The starting design is a nanobody modelled against a DUF413 domain-containing protein from Psittacicella. Both the structures and the binding outcomes described here come from computation, and none has been measured.

Target: MQTQSGFIQEKKYFDDKNYPHGFSRSGDYTIKEAEALENYGSRLTRLANGTVEPENEVEKHFVAVVADQSIEDKTFIEKTWLKYQRLITEVKRVYILADGNSAIMDDGSNLD

Starting nanobody: QVQLVESGGGLVQAGGSLRLSCTASGYTSRINMRAWYRQAPGKERELVAAIIISGYTLYADSVKGRFTISRDNTKNTVSLQMDSLKPEDTAVYYCNARIVGDNGPIRVDFWGQGTQVTVSS

Residues are numbered sequentially along each chain, without an antibody numbering scheme. The nanobody's CDR2 lies along the target's Gly50 to Pro54 loop and the helix carrying Lys60, Val63 and Ala64. Framework residues Tyr37 and Leu47 meet target Ala67 at the end of that helix. Asn32 in CDR1 hydrogen bonds to the backbone of target Asn49, while CDR3 bonds to the backbone of Val66 through Arg98 and reaches Ile88 on another helix. Each variant is compared with the parent, the best design up to that point. Changes are always in the nanobody.

The first variant changes asparagine 103 to aspartate, at a CDR3 position with no steady target contact. Predicted binding is essentially unchanged. The pose shifts and Asp103 forms salt bridges with target Lys17 and Lys92. Exposed charge pairs often gain little over contact with water, which may be why these bring no clear benefit.

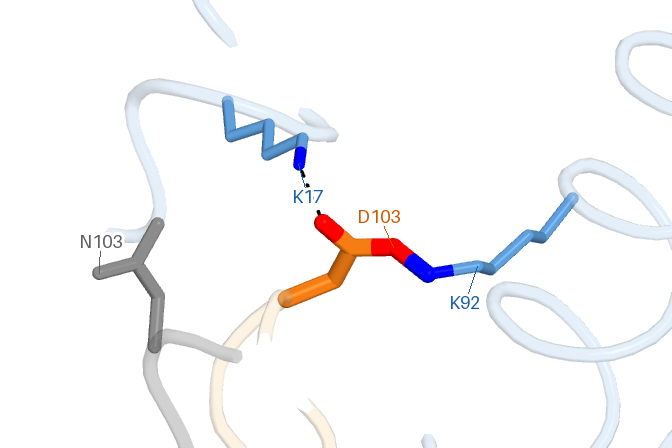
Asparagine 103 to aspartate near target Lys17 and Lys92, with the old binder laid onto the new pose, the old side chain gray, the new one orange and target residues blue. Here and below, any dashes link polar atoms that lie close in one sampled model; some don't hold up in repeat predictions, and the text doesn't count them.

In CDR2, Tyr56 rests against target Glu53, Pro54, Lys60 and Val63. Changing tyrosine 56 to valine greatly reduces predicted binding. The variant cannot be placed with confidence, and valine is probably too short to span the gap between loop and helix.

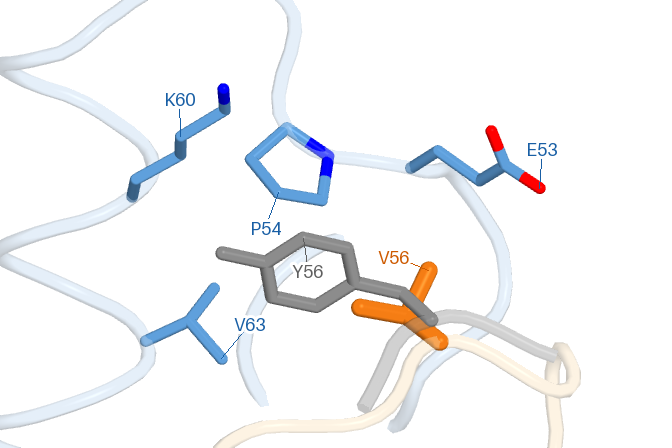
Tyrosine 56 to valine, with target Glu53, Pro54, Lys60 and Val63.

Nearby, the backbone of Ser54 hydrogen bonds to the backbone of target Gly50. With a change of serine 54 to glutamate, predicted binding is reduced, and no reliable pose emerges. A larger, negative side chain may be unwelcome so close to target Glu53.

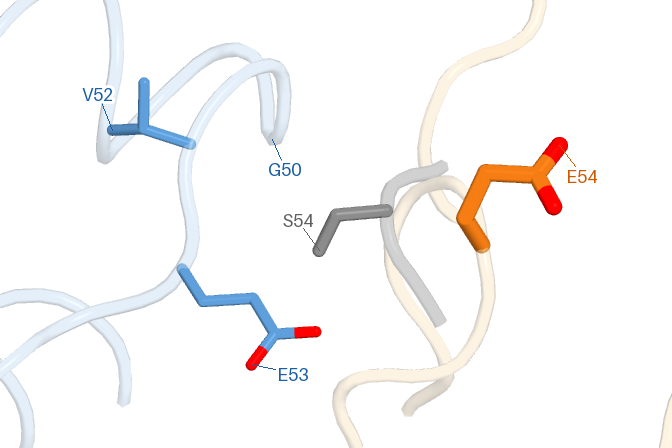
Serine 54 to glutamate, laid onto the parent's pose, with target Gly50, Val52 and Glu53.

Changing serine 54 to aspartate puts a shorter acid at the same Gly50 contact. Predicted binding is sharply reduced, again without a dependable pose. Aspartate holds its charge nearer the backbone, where it may be harder to turn away from the target loop's carbonyl oxygens and Glu53.

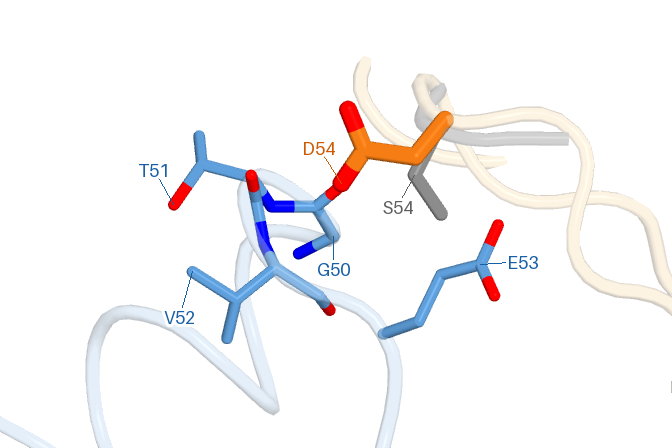
Serine 54 to aspartate, laid onto the parent's pose, with target Gly50 through Glu53.

Another variant changes tyrosine 56 to glutamate, replacing the ring that lies on target Pro54 and Val63. The result is a large reduction in predicted binding and an uncertain placement. Although glutamate could in principle pair with target Lys60, it offers little nonpolar surface and would also neighbour Glu53.

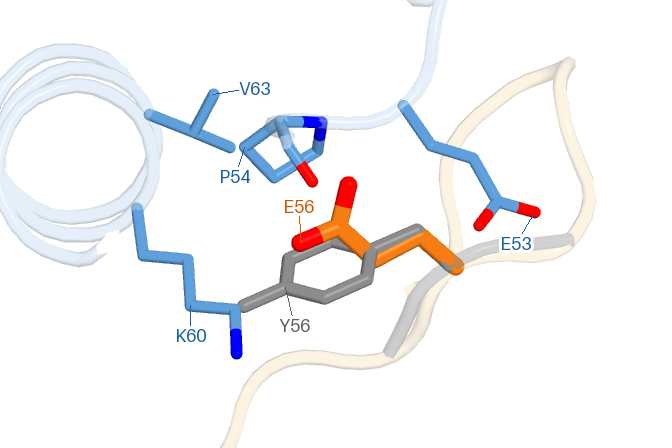
Tyrosine 56 to glutamate, laid onto the parent's pose, with target Glu53, Pro54, Lys60 and Val63.

Arg107 in CDR3 only grazes target Thr89. On changing arginine 107 to glutamine, predicted binding is improved, and this variant becomes the parent. Gln107 lightly brushes target Val66 and Gln85, and the nanobody's Ser54 gains contact with target Glu53. Such modest contacts do not explain the gain well, though shedding a long, charged side chain with no partner may help.

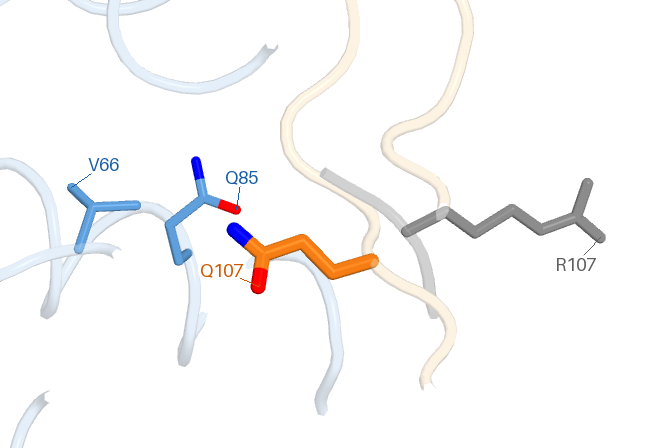
Arginine 107 to glutamine, with target Val66 and Gln85.

On this parent, a change of tyrosine 56 to isoleucine keeps a hydrophobic group where the ring meets target Pro54 and Val63. Predicted binding is heavily reduced, and the model settles on no trustworthy arrangement. Hydrophobicity alone seems insufficient, perhaps because a branched chain cannot reproduce a broad, flat face.

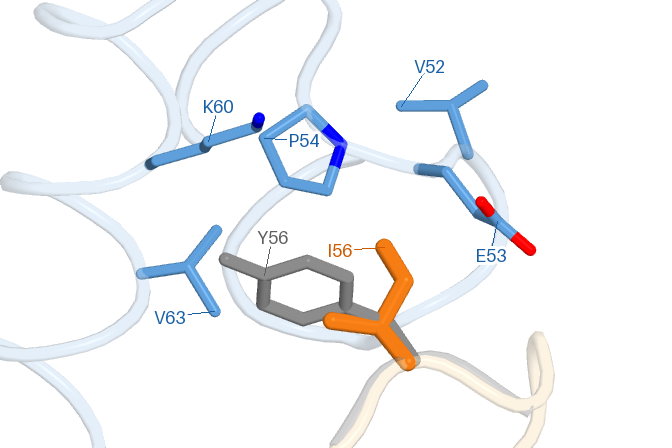
Tyrosine 56 to isoleucine, laid onto the parent's pose, with target Val52, Glu53, Pro54, Lys60 and Val63.

In CDR1, Asn32 both touches target Asn49 and hydrogen bonds to its backbone. Changing asparagine 32 to threonine reduces predicted binding. Thr32 still touches Asn49, but the hydrogen bond is gone and the pose moves. Threonine's hydroxyl probably cannot reach as far as the asparagine amide.

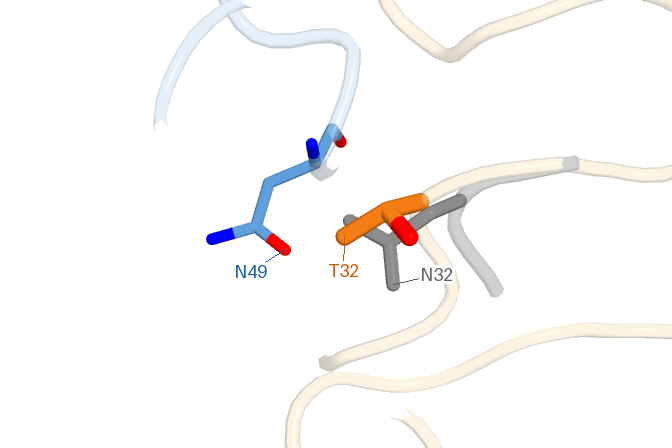
Asparagine 32 to threonine, with target Asn49.

The next change, tyrosine 56 to methionine, offers a longer, flexible chain to the patch between target Pro54 and Val63. Here predicted binding is greatly reduced, with no convincing pose. Methionine has reach, but presumably lacks the width and rigidity of the ring.

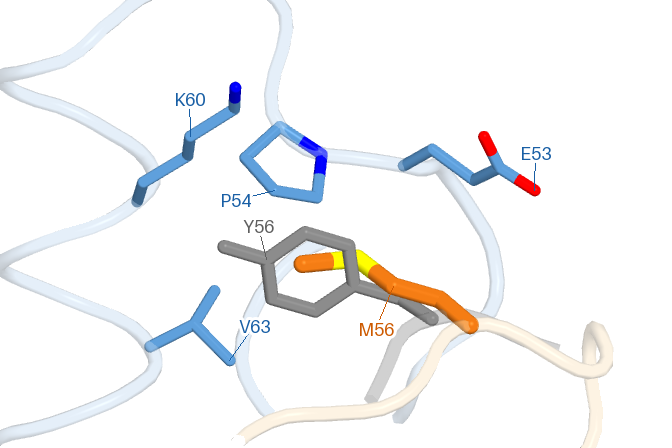
Tyrosine 56 to methionine, with target Glu53, Pro54, Lys60 and Val63.

Changing tyrosine 56 to arginine brings a positive charge to the contact with target Glu53, Pro54, Lys60 and Val63. A steep reduction in predicted binding follows, and the placement is unreliable. Any attraction to Glu53 may be offset by Lys60. Since acidic, basic and aliphatic replacements all fare badly, the likeliest common cause is the loss of tyrosine's shape.

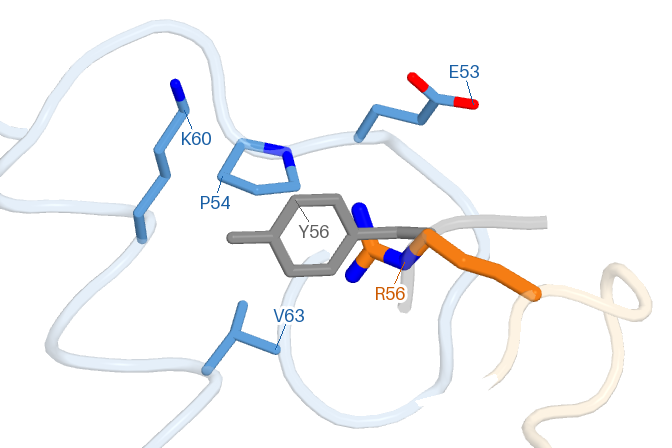
Tyrosine 56 to arginine, with target Glu53, Pro54, Lys60 and Val63.

Ile52, also in CDR2, sits against target Gly50. With isoleucine 52 to phenylalanine, predicted binding is improved, and the change joins Gln107 in the parent. Phe52 covers Gly50 and extends to Val63. Glycine has no side chain, so the ring can plausibly lie close to the loop while reaching the helix.

The pose also adjusts. Nanobody Ser54 adds a hydrogen bond to the Gly50 backbone, the Pro105 backbone bonds to target Gln85, and Ile106 meets target Lys92. Meanwhile Ile53, Ser54 and Tyr56 lose their packing against target Gly50, Glu53 and Lys60, respectively, so the gain may reflect the whole rearrangement.

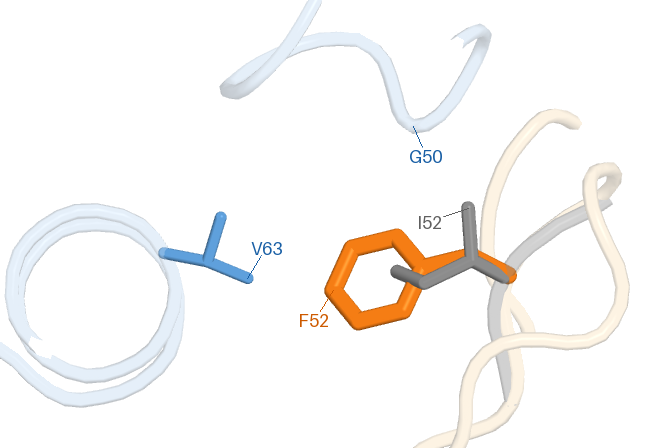
Isoleucine 52 to phenylalanine, with the old binder laid onto the new pose beside target Gly50 and Val63.

In CDR3, Pro105 now lies against target Tyr84 and Ile88, besides its backbone bond to Gln85. Changing proline 105 to tyrosine leaves predicted binding about the same. Tyr105 keeps that bond and touches Ile88 and Thr89. As the pose shifts, nanobody Ile53 gains contact with the target loop, but Ile106 leaves Lys92 and Gln107 loses a hydrogen bond that it makes in the parent to the target's Ala48 backbone. The gains and losses appear to cancel.

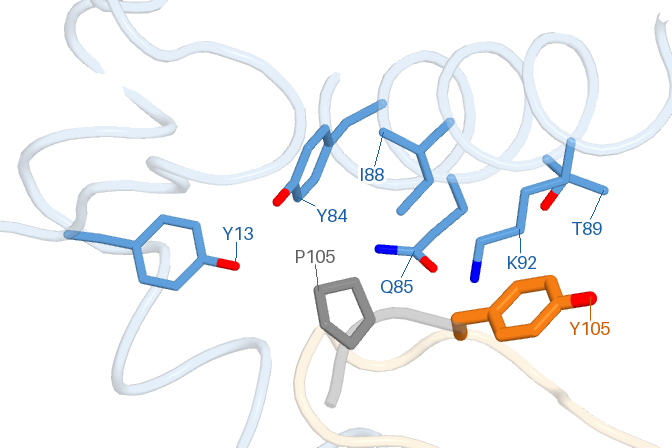
Proline 105 to tyrosine, with target Tyr84, Gln85, Ile88 and Thr89.

Asparagine 103 to aspartate is then tried on the current parent, where Asn103 only skims target Lys17 and Lys92. Predicted binding is again effectively unchanged. This time Asp103 has no steady contact, although nanobody Ile106 picks up target Thr89. The earlier salt bridges seem to depend on the pose.

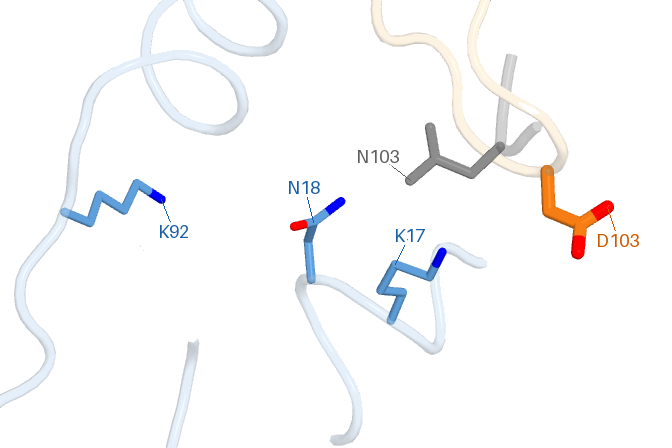
Asparagine 103 to aspartate, with target Lys17, Asn18 and Lys92.

Val108 in CDR3 has no consistent contact with the target. After a change of valine 108 to tyrosine, predicted binding stays roughly level. The pose shifts, Tyr108 reaches the target's Met105, and nanobody Leu58 meets target Val63. Met105 lies near the end of the target chain, which may be too mobile to provide a useful grip.

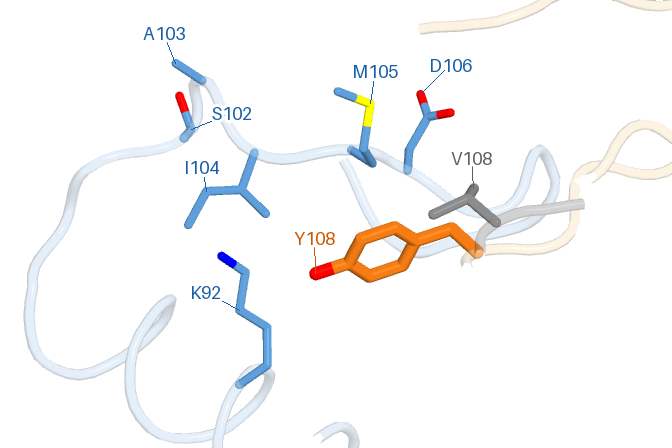
Valine 108 to tyrosine, with target Lys92 and Ser102 through Asp106.

Changing proline 105 to glutamate replaces the ring resting on target Tyr84 and Ile88. Predicted binding is improved, so Glu105 is carried forward with Phe52 and Gln107. It keeps the backbone bond to Gln85 and lies against Thr89. In the shifted pose, nanobody Leu58 gains target Val63, while Ile106 loses Lys92 and Gln107 loses its bond to Ala48. No salt bridge appears, and tyrosine made similar exchanges without benefit, so the contacts leave this improvement unexplained.

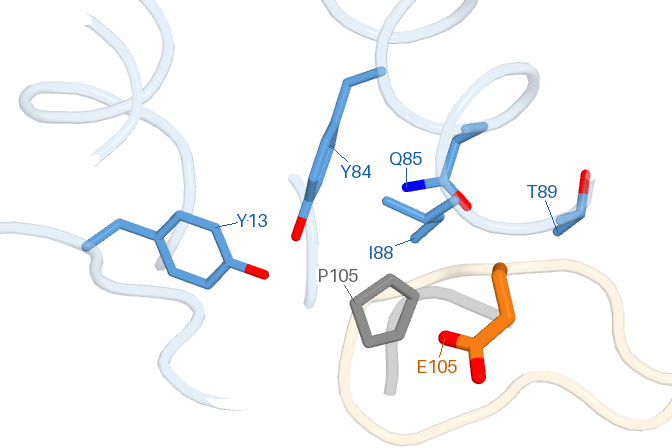
Proline 105 to glutamate, with target Tyr84, Gln85, Ile88 and Thr89.

In this parent, Ile53 of CDR2 rests on target Gly50 and Thr51. Predicted binding is reduced by changing isoleucine 53 to asparagine. Asn53 makes no lasting contact, probably because a small polar group prefers water to the surface that isoleucine covered.

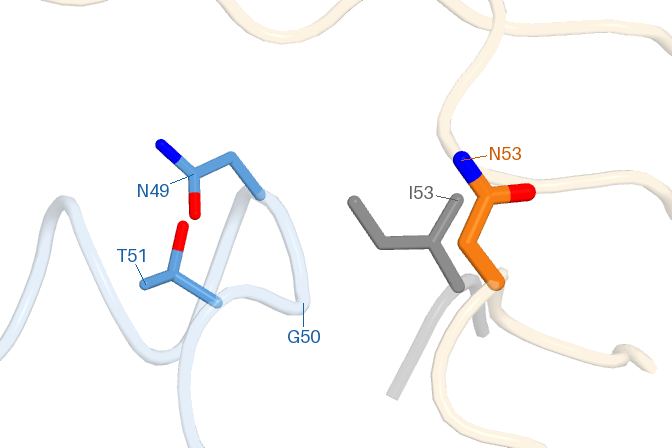
Isoleucine 53 to asparagine, with target Asn49, Gly50 and Thr51.

Changing phenylalanine 52 to isoleucine restores the original residue where the ring spans target Gly50 and Val63. This reduces predicted binding. Ile52 touches only Gly50. Although nanobody Ser54 regains target Glu53, Asn32 loses its packing on Asn49 and Arg98 loses its bond to Val66. The ring thus matters in this background too, possibly by seating the other loops as well as by reaching Val63.

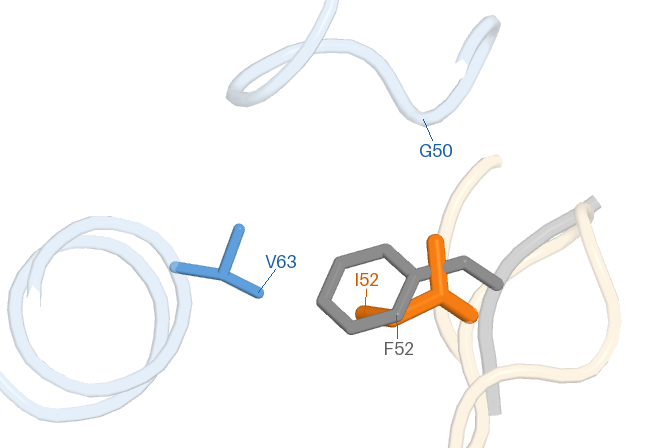
Phenylalanine 52 to isoleucine, with target Gly50 and Val63.

Ser54 now bonds to the target's Gly50 backbone through both its backbone and its side chain. With serine 54 to glycine, predicted binding is largely unchanged. Gly54 only brushes Gly50 and Glu53. Set beside the acidic variants, this suggests that being small and uncharged matters more here than the hydrogen bonds do.

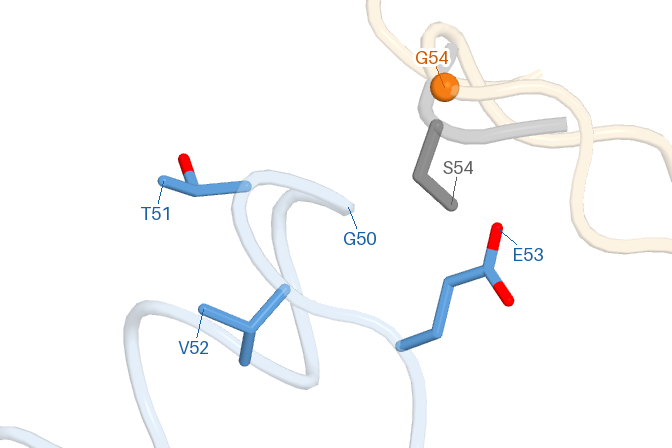
Serine 54 to glycine, with target Gly50 through Glu53.

The best design combines arginine 107 to glutamine, isoleucine 52 to phenylalanine and proline 105 to glutamate. Its predicted binding is greatly improved over the start, and its interface is modelled with confidence.

Final nanobody: QVQLVESGGGLVQAGGSLRLSCTASGYTSRINMRAWYRQAPGKERELVAAIFISGYTLYADSVKGRFTISRDNTKNTVSLQMDSLKPEDTAVYYCNARIVGDNGEIQVDFWGQGTQVTVSS

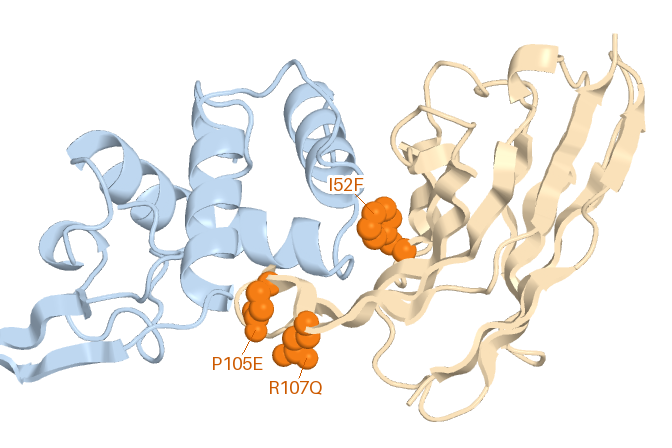
The whole final complex, with the target pale blue, the nanobody pale orange and the side chains that differ from the start as orange spheres.

For this target, the predictions favor a CDR2 that covers the Gly50 to Pro54 loop and neighbouring Val63, using tyrosine at nanobody position 56, phenylalanine at 52, a hydrophobic residue such as isoleucine at 53, and a small neutral residue at 54. They favor asparagine at 32 for its bond to the target's Asn49 backbone. Tyr37 and Arg98 also bond to target backbone, at Ala67 and Val66, though neither was varied. In CDR3, glutamate at 105 and glutamine at 107 are preferred for less certain reasons, while an acid at 103 or a ring at 105 or 108 adds no clear benefit. The changes predicted to weaken binding, and so best avoided, are removing the ring at 52 or 56, placing an acid at 54, and substituting asparagine at 53 or threonine at 32.